# A minibinder on a helix and strand of an Actinomycetes peptidase

The binder covers a long helix of this Actinomycetes peptidase, the helical turns after it and the edge of a neighbouring strand. Charged residues surround a nonpolar patch on this surface. All structures and binding effects described here come from computation, and none has been measured.

Target sequence: MRRSRAQRFDDLVIASIERLTREWREQLAKIEFAVEDVPTLDDWTHDWVPLARAFASTGPLPARIVIFRRPIETRAISVQGLRELVNDVVVEQIAEMFGVEPEDVDPSYGKNH

Starting binder, 73 residues: ELSPEERRAEIFAGLREMNEYADLLPLLTDEEWSIYIRVRVRLGSGSASPEDFSEEDREAFEKIAEKILEKAQ

The two are predicted to dock like this:
């Protein structure tokens, strides 16, 4: 069965998370990962389109990282470029959430460009 | 055999039970971790449908949930 473009995008997000080192597994389990096609007006802060957004945990609600498929696909210029951009976006959001550098989350960050 | 919607609902319920035991997830093998992350991302995907949750995925995830719950005791 042929996978849709959206299913293939979800696979890239999955691959980006699952390859992170074992030290991160406990922390990653506490984050709700979501993929949406486009950001809403509430996701915008200025005149540019976000690629992802992170929400801190509040009360009973878990921390959440939302990846925006269409903005990322629009920015990527190749299949390999898409994979690299998804990796970068996922790692950057995790790093921002935990207040660390992207290289702390993924030692290979920035080296596959 | 469960319908696709029933499989998704069972996976979601199992995931909620496991949320209390995140500190045990480093014990998962790489294969088990891959299954866990696949399920997590698909549950949160706006483009995913119940048919994306195969019976094989449900069975594999159920074994992972059982492993974690047993170790929590």
């Amino acid at each position: 069965m042929r996978r849709s473009r959206a299913q293939r995008f979800d696979d890239l997000v999955i691959a980006s998370i699952e390859r992170l080192t074992r030290e991160w597994r406990e922390q990653l389990a506490k984050i709700e990962f979501a993929v949406e096609d486009v950001p809403t007006l509430d996701d915008w802060t200025h005149d540019w389109v976000p690629l992802a957004r992170a929400f801190a945990s509040t009360g009973p609600l878990p921390a959440r990282i939302v990846i925006f498929r269409r903005p990322i696909e629009t920015r990527a210029i190749s299949v390999q470029g898409l994979r690299e951009l998804v990796n970068d976006v996922v790692v950057e959001q995790i790093a921002e959430m935990f207040g660390v550098e992207p290289e702390d989350v993924d030692p290979s960050y920035g080296k596959n460009h | 055999e469960l319908s696709p919607e029933e499989r998704r609902a069972e996976i979601f319920a199992g995931l909620r039970e496991m949320n209390e035991y995140a500190d045990l997830l480093p014990l998962l093998t790489d294969e088990e971790w891959s299954i866990y992350i696949r399920v997590r991302v698909r549950l949160g995907s706006g483009s995913a449908s119940p048919e994306d949750f195969s019976e094989e995925d449900r069975e594999a995830f159920e074994k992972i949930a059982e492993k974690i719950l047993e170790k929590a005791q």

Each mutant is made from the running best and compared with it. Replacements are always in the binder and carry forward only where stated.

## The binder's third helix

The first mutant is W33E+V41W. Binder Trp33 lies against target Glu18, Arg25 and Leu28 and hydrogen-bonds to the Glu18 backbone, while Val41 rests on target Val13 and Ile14. The pair is predicted to bind far worse, with no reliable placement on the target. Losing one large ring and crowding another into a small site could both contribute.

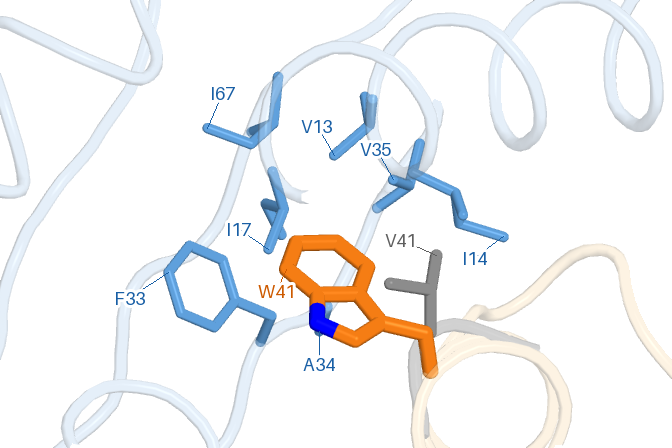
V41W beside target Val13, Ile14 and Phe33, with the old side chain gray, the new one orange and target residues blue. Each close-up shows one of several predicted models, with close polar atoms joined by dashes; the text counts only contacts that most of the models share.

Y36E replaces a tyrosine that only grazes target Ala29. This mutant comes out far behind in the prediction and finds no dependable pose. So faint a contact does not explain the loss, though the ring may support the binder's own fold.

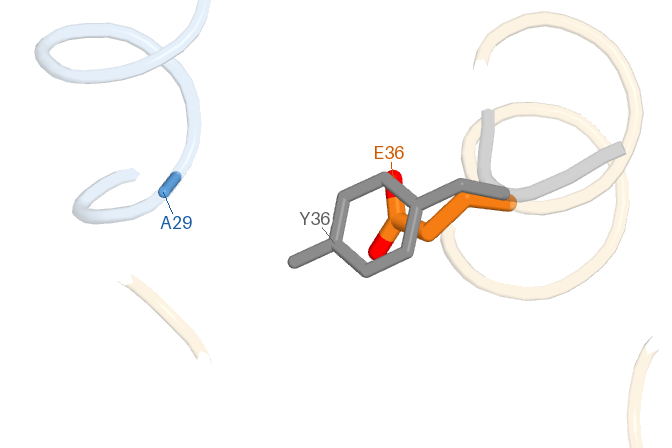
Y36E beside target Ala29.

R40K changes an arginine that rests on target Ala29 and hydrogen-bonds to the backbones of Ala29 and Ile31. It is expected to be a stronger binder and becomes the running best. Lys40 keeps those contacts and adds packing against target Phe33. Its slimmer tip probably reaches the same carbonyls while letting its carbon chain settle against the ring.

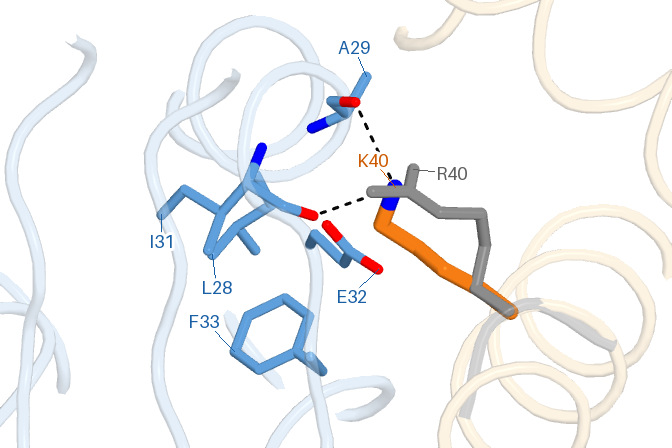
R40K with target Ala29, Ile31 and Phe33.

## The flanking helices and the loop

In F12R+P26A, Phe12 has no lasting target contact, while Pro26 lies against target Arg25 and bonds through its backbone to Arg22. Predicted binding is far worse, and the complex has no trustworthy arrangement. A charge at position 12 may disturb the fold, or losing proline may loosen the second helix.

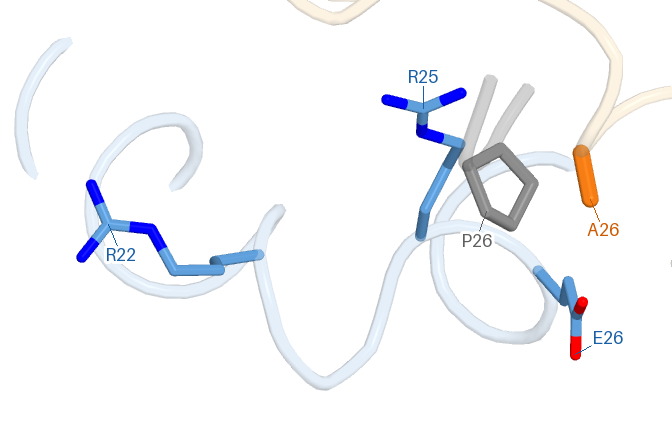
P26A near target Arg22, Arg25 and Glu26.

A22P+G46S alters an alanine resting on target Lys30 and a glycine sharing a backbone hydrogen bond with target Val35. The mutant comes out ahead in the prediction, and both replacements are kept. Pro22 still meets Lys30. Ser46 retains the backbone bond, adds another hydrogen bond to the Val35 backbone and touches target Glu36, while binder Lys40 loses its packing on Ala29. Either a firmer hold on the strand or stiffening by proline could explain the gain.

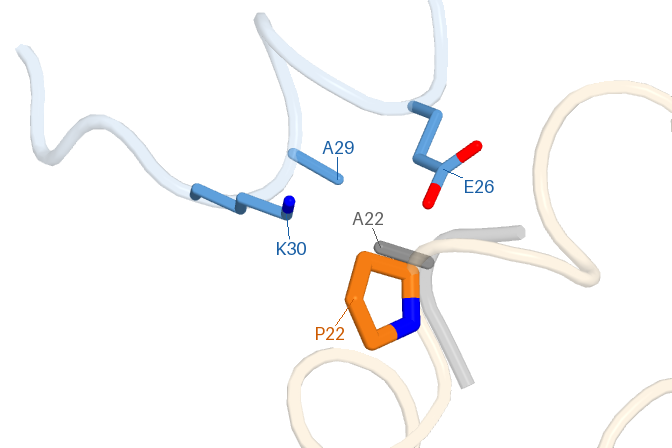
A22P beside target Glu26, Ala29 and Lys30.

R42N removes an arginine that forms a salt bridge with target Asp11 but sits near the like charge of target Arg3. Predicted binding is about the same, so Arg42 stays. Asn42 only brushes target Asp10 and Ile14. The lost attraction and the relieved repulsion may cancel.

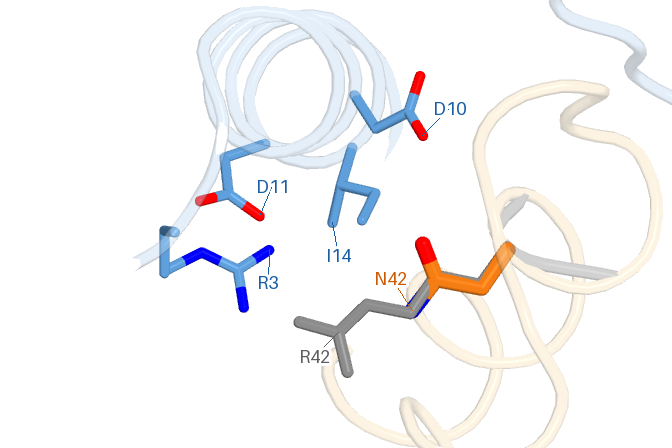
R42N among target Arg3, Asp10, Asp11 and Ile14.

L27K+S45M changes a leucine that skims target Arg22 and a serine hydrogen-bonded to target Asp10. This is expected to be a much weaker binder. Lys27 remains marginal, while Met45 trades the bond for packing on target Asp10, Val13 and Val35, and contacts shift along the third helix. The added bulk may be a poor substitute for a hydroxyl beside an acid.

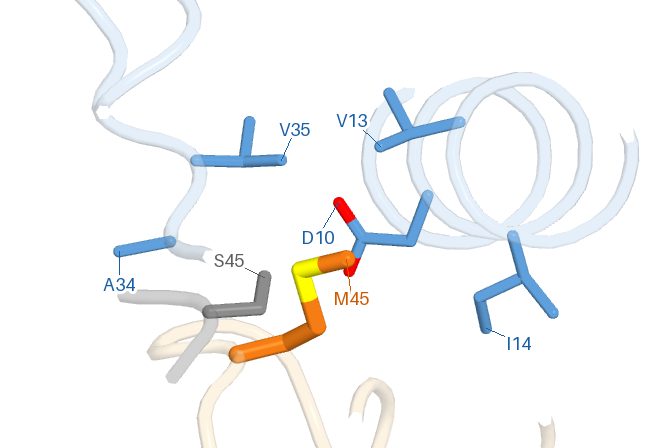
S45M with target Asp10, Val13 and Val35.

## The nonpolar patch and its rim

In V41Y+S47K, the valine sits on target Val13 and Ile14, and the serine lightly touches target Ala6 and Asp10. The mutant is predicted to bind worse. Tyr41 adds a hydrogen bond to Asp10 and reaches target Phe33, and Lys47 pairs with target Asp37. However, binder Ile37 loses Ile14, Lys40 loses Phe33, and Gly44 loses its backbone bond to target Val35. The larger ring may wedge these neighbours away.

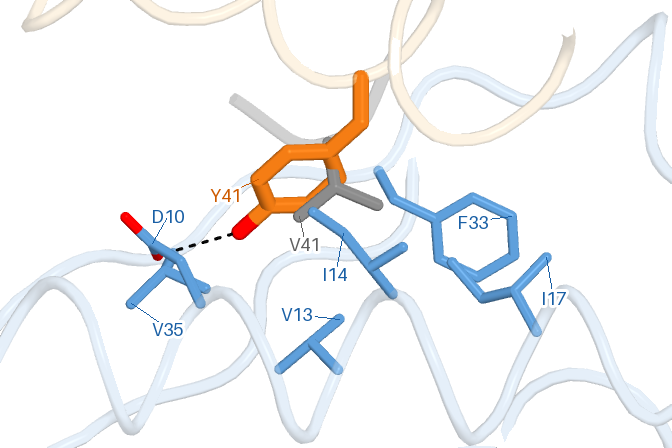
V41Y among target Asp10, Val13, Ile14 and Phe33.

N19V replaces an asparagine at the fringe of target Ala29. It comes out behind in the prediction. Valine makes equally little contact, but binder Tyr36 gains a bond to the Ala29 backbone and Trp33 loses its bond to target Glu18. The effect is probably indirect, perhaps because valine suits a helix poorly here.

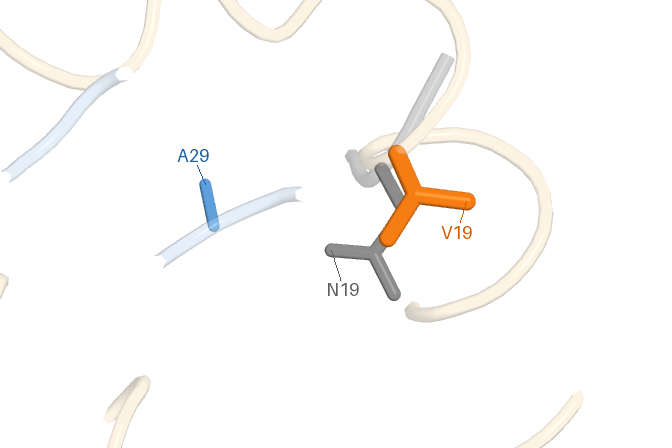
N19V near target Ala29.

L28V+I37E changes a leucine whose backbone bonds to target Arg22 and Arg25, and an isoleucine nestled against target Ile14, Ile17 and Glu18. A far weaker binder is expected, with no convincing docked position. Glutamate probably pays heavily for placing a charge against two nonpolar side chains and another acid, though the valine may also contribute.

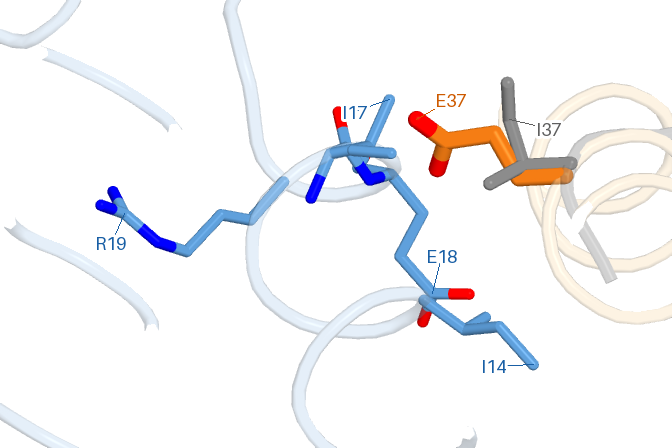
I37E overlaid on the running best's pose, beside target Ile14, Ile17 and Glu18.

In N19F+S46P, Asn19 scarcely reaches target Ala29, while Ser46 bonds twice to target Val35 and leans on Glu36. The prediction puts this pair far behind. Phe19 stays peripheral. Pro46 keeps the Glu36 contact but loses both bonds, and binder Val41 slips off target Val13. Proline has neither a backbone NH nor a hydroxyl, which likely makes it a poor partner for a strand edge.

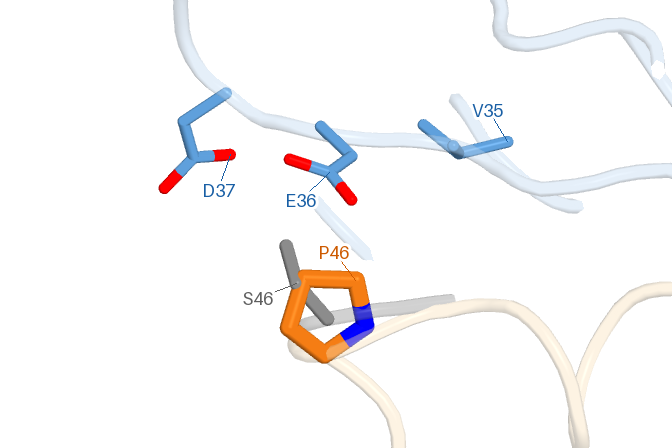
S46P beside target Val35, Glu36 and Asp37.

P22N+K40W replaces the proline on target Lys30 and the lysine that touches target Phe33 and bonds to the Ala29 and Ile31 backbones. It is predicted to bind much worse, and its placement is uncertain. A rigid indole probably cannot serve both carbonyls as lysine does, although the proline's loss may matter too.

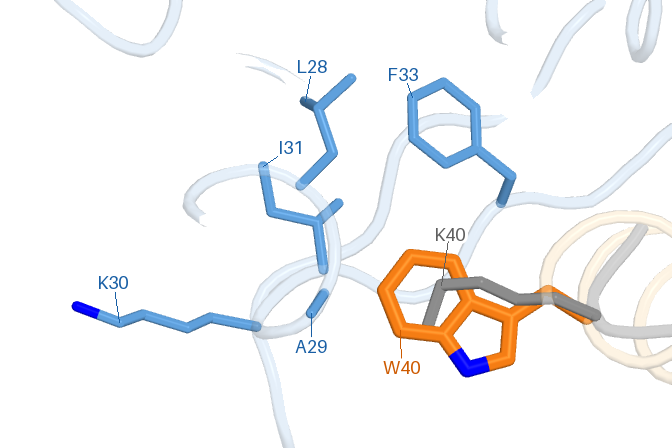
K40W with target Ala29, Ile31 and Phe33.

D23H+L25A alters an aspartate that grazes target Glu26 and a leucine lying on target Ala29. The mutant comes out level in the prediction and is not kept. His23 and Ala25 make only faint contacts, while binder Pro22 now rests on Ala29, perhaps making up for the leucine.

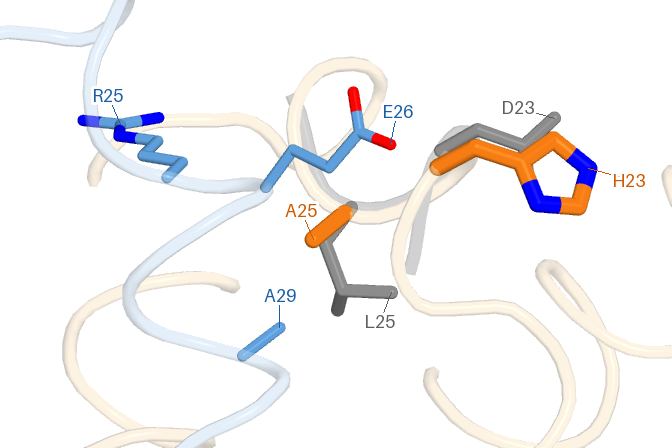
D23H+L25A near target Arg25, Glu26 and Ala29.

In R38F+S45M, the arginine lies along target Ile14 and the serine bonds to target Asp10. The result is expected to be a far weaker binder. Phe38 hardly reaches Ile14, and Met45 touches Asp10 without the bond. Binder Val41, Gly44 and Asp52 lose their respective links to target Val13, Val35 and Gln7. Both mutants containing Met45 fare badly, which casts suspicion on it, but neither isolates it.

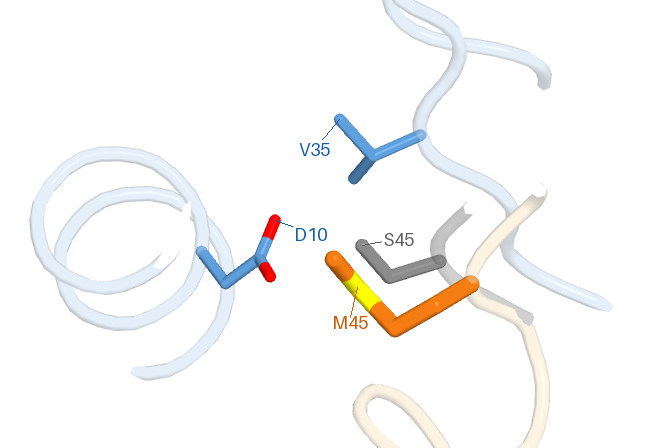
S45M beside target Asp10 and Val35.

L25G+Y36W changes two residues that both rest on target Ala29 in the running best. It falls far behind in the prediction. Gly25 makes a backbone bond to target Arg22, and Trp36 only skims Ala29. Binder Tyr21 takes over from Pro22 at target Lys30, and Lys40 leaves target Phe33. A flexible glycine and a larger ring may together rearrange the helices.

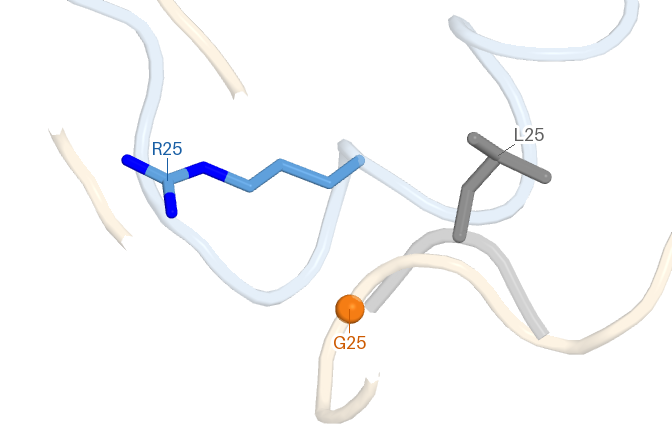
L25G near target Arg25, with the earlier binder overlaid on the mutant's pose.

## The strand edge and the third helix

L43V+G44R replaces a leucine with no persistent target contact and a glycine whose backbone bonds to target Val35. The mutant is predicted to bind better and becomes the running best. Val43 stays out of contact. Arg44 keeps the backbone bond, stretches along target Glu32, Phe33 and Ala34, and forms a salt bridge with Glu32. Binder Ser47, Ser49 and Asp52 also gain contacts with target Ala6, Gln7 and Arg3, respectively. Arginine's long chain and positive tip plausibly suit this acidic strand, though its effect is not separated from that of Val43.

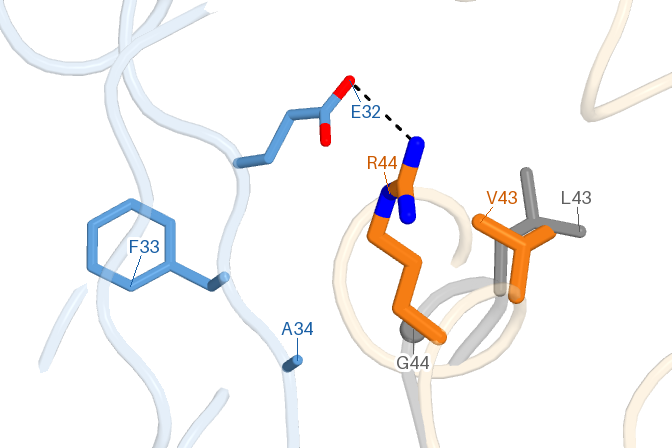
L43V+G44R with target Glu32, Phe33 and Ala34.

I37E+K40L changes the isoleucine on target Ile14, Ile17 and Glu18, and the lysine that meets target Ala29, Ile31 and Phe33. Predicted binding is far worse. The binder adopts a different pose, with Glu37 touching target Val49 and pairing with Arg75, and Leu40 against target Leu41 and Trp44. Putting a charge at a nonpolar site while removing a hydrogen-bond donor probably spoils the original fit.

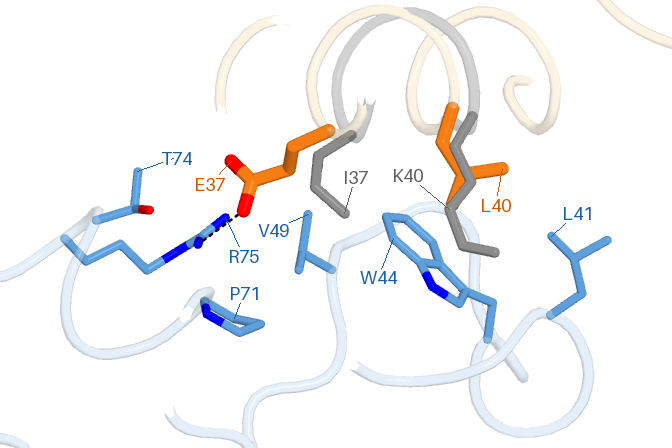
I37E+K40L near target Leu41, Trp44, Val49 and Arg75, with the earlier binder overlaid on the mutant's pose.

## The whole interface

The best design overall is A22P+R40K+L43V+G44R+G46S. It is predicted to bind far better than the starting binder, with a confidently modelled interface.

Final sequence: ELSPEERRAEIFAGLREMNEYPDLLPLLTDEEWSIYIRVKVRVRSSSASPEDFSEEDREAFEKIAEKILEKAQ

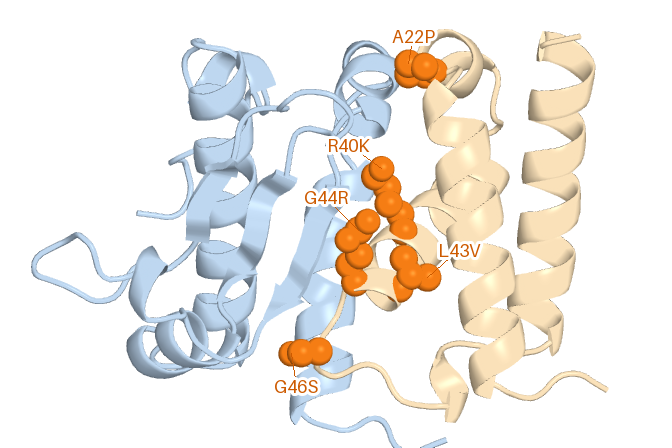
The final complex, with the target pale blue, the binder pale orange and side chains that differ from the start as orange spheres.

Along the target's helices, the predictions favor keeping nonpolar binder residues Trp33, Ile37 and Val41 over target Val13, Ile14, Ile17 and Leu28. Beside them, binder Asp30 and the Leu28 backbone hold target Arg22 and Arg25. At binder position 40, the predictions prefer lysine, which bonds to backbone carbonyls while lying against target Phe33.

At the strand, the favored design bonds to target Val35 through the backbones of positions 44 and 46, with Arg44 reaching target Glu32 and small hydroxyl side chains at 45 and 46. Pro22 and Val43 accompany these gains, though their own shares are unknown. Positions 23 and 42 appear more tolerant.

The predictions argue against glutamate at binder position 36 and valine at 19. Paired replacements also suggest avoiding acids at 33 and 37, large rings at 40 and 41, methionine at 45, glycine at 25 and proline at 46. The favored changes add contacts while preserving the nonpolar patch and the hydrogen bonds to the target's backbone.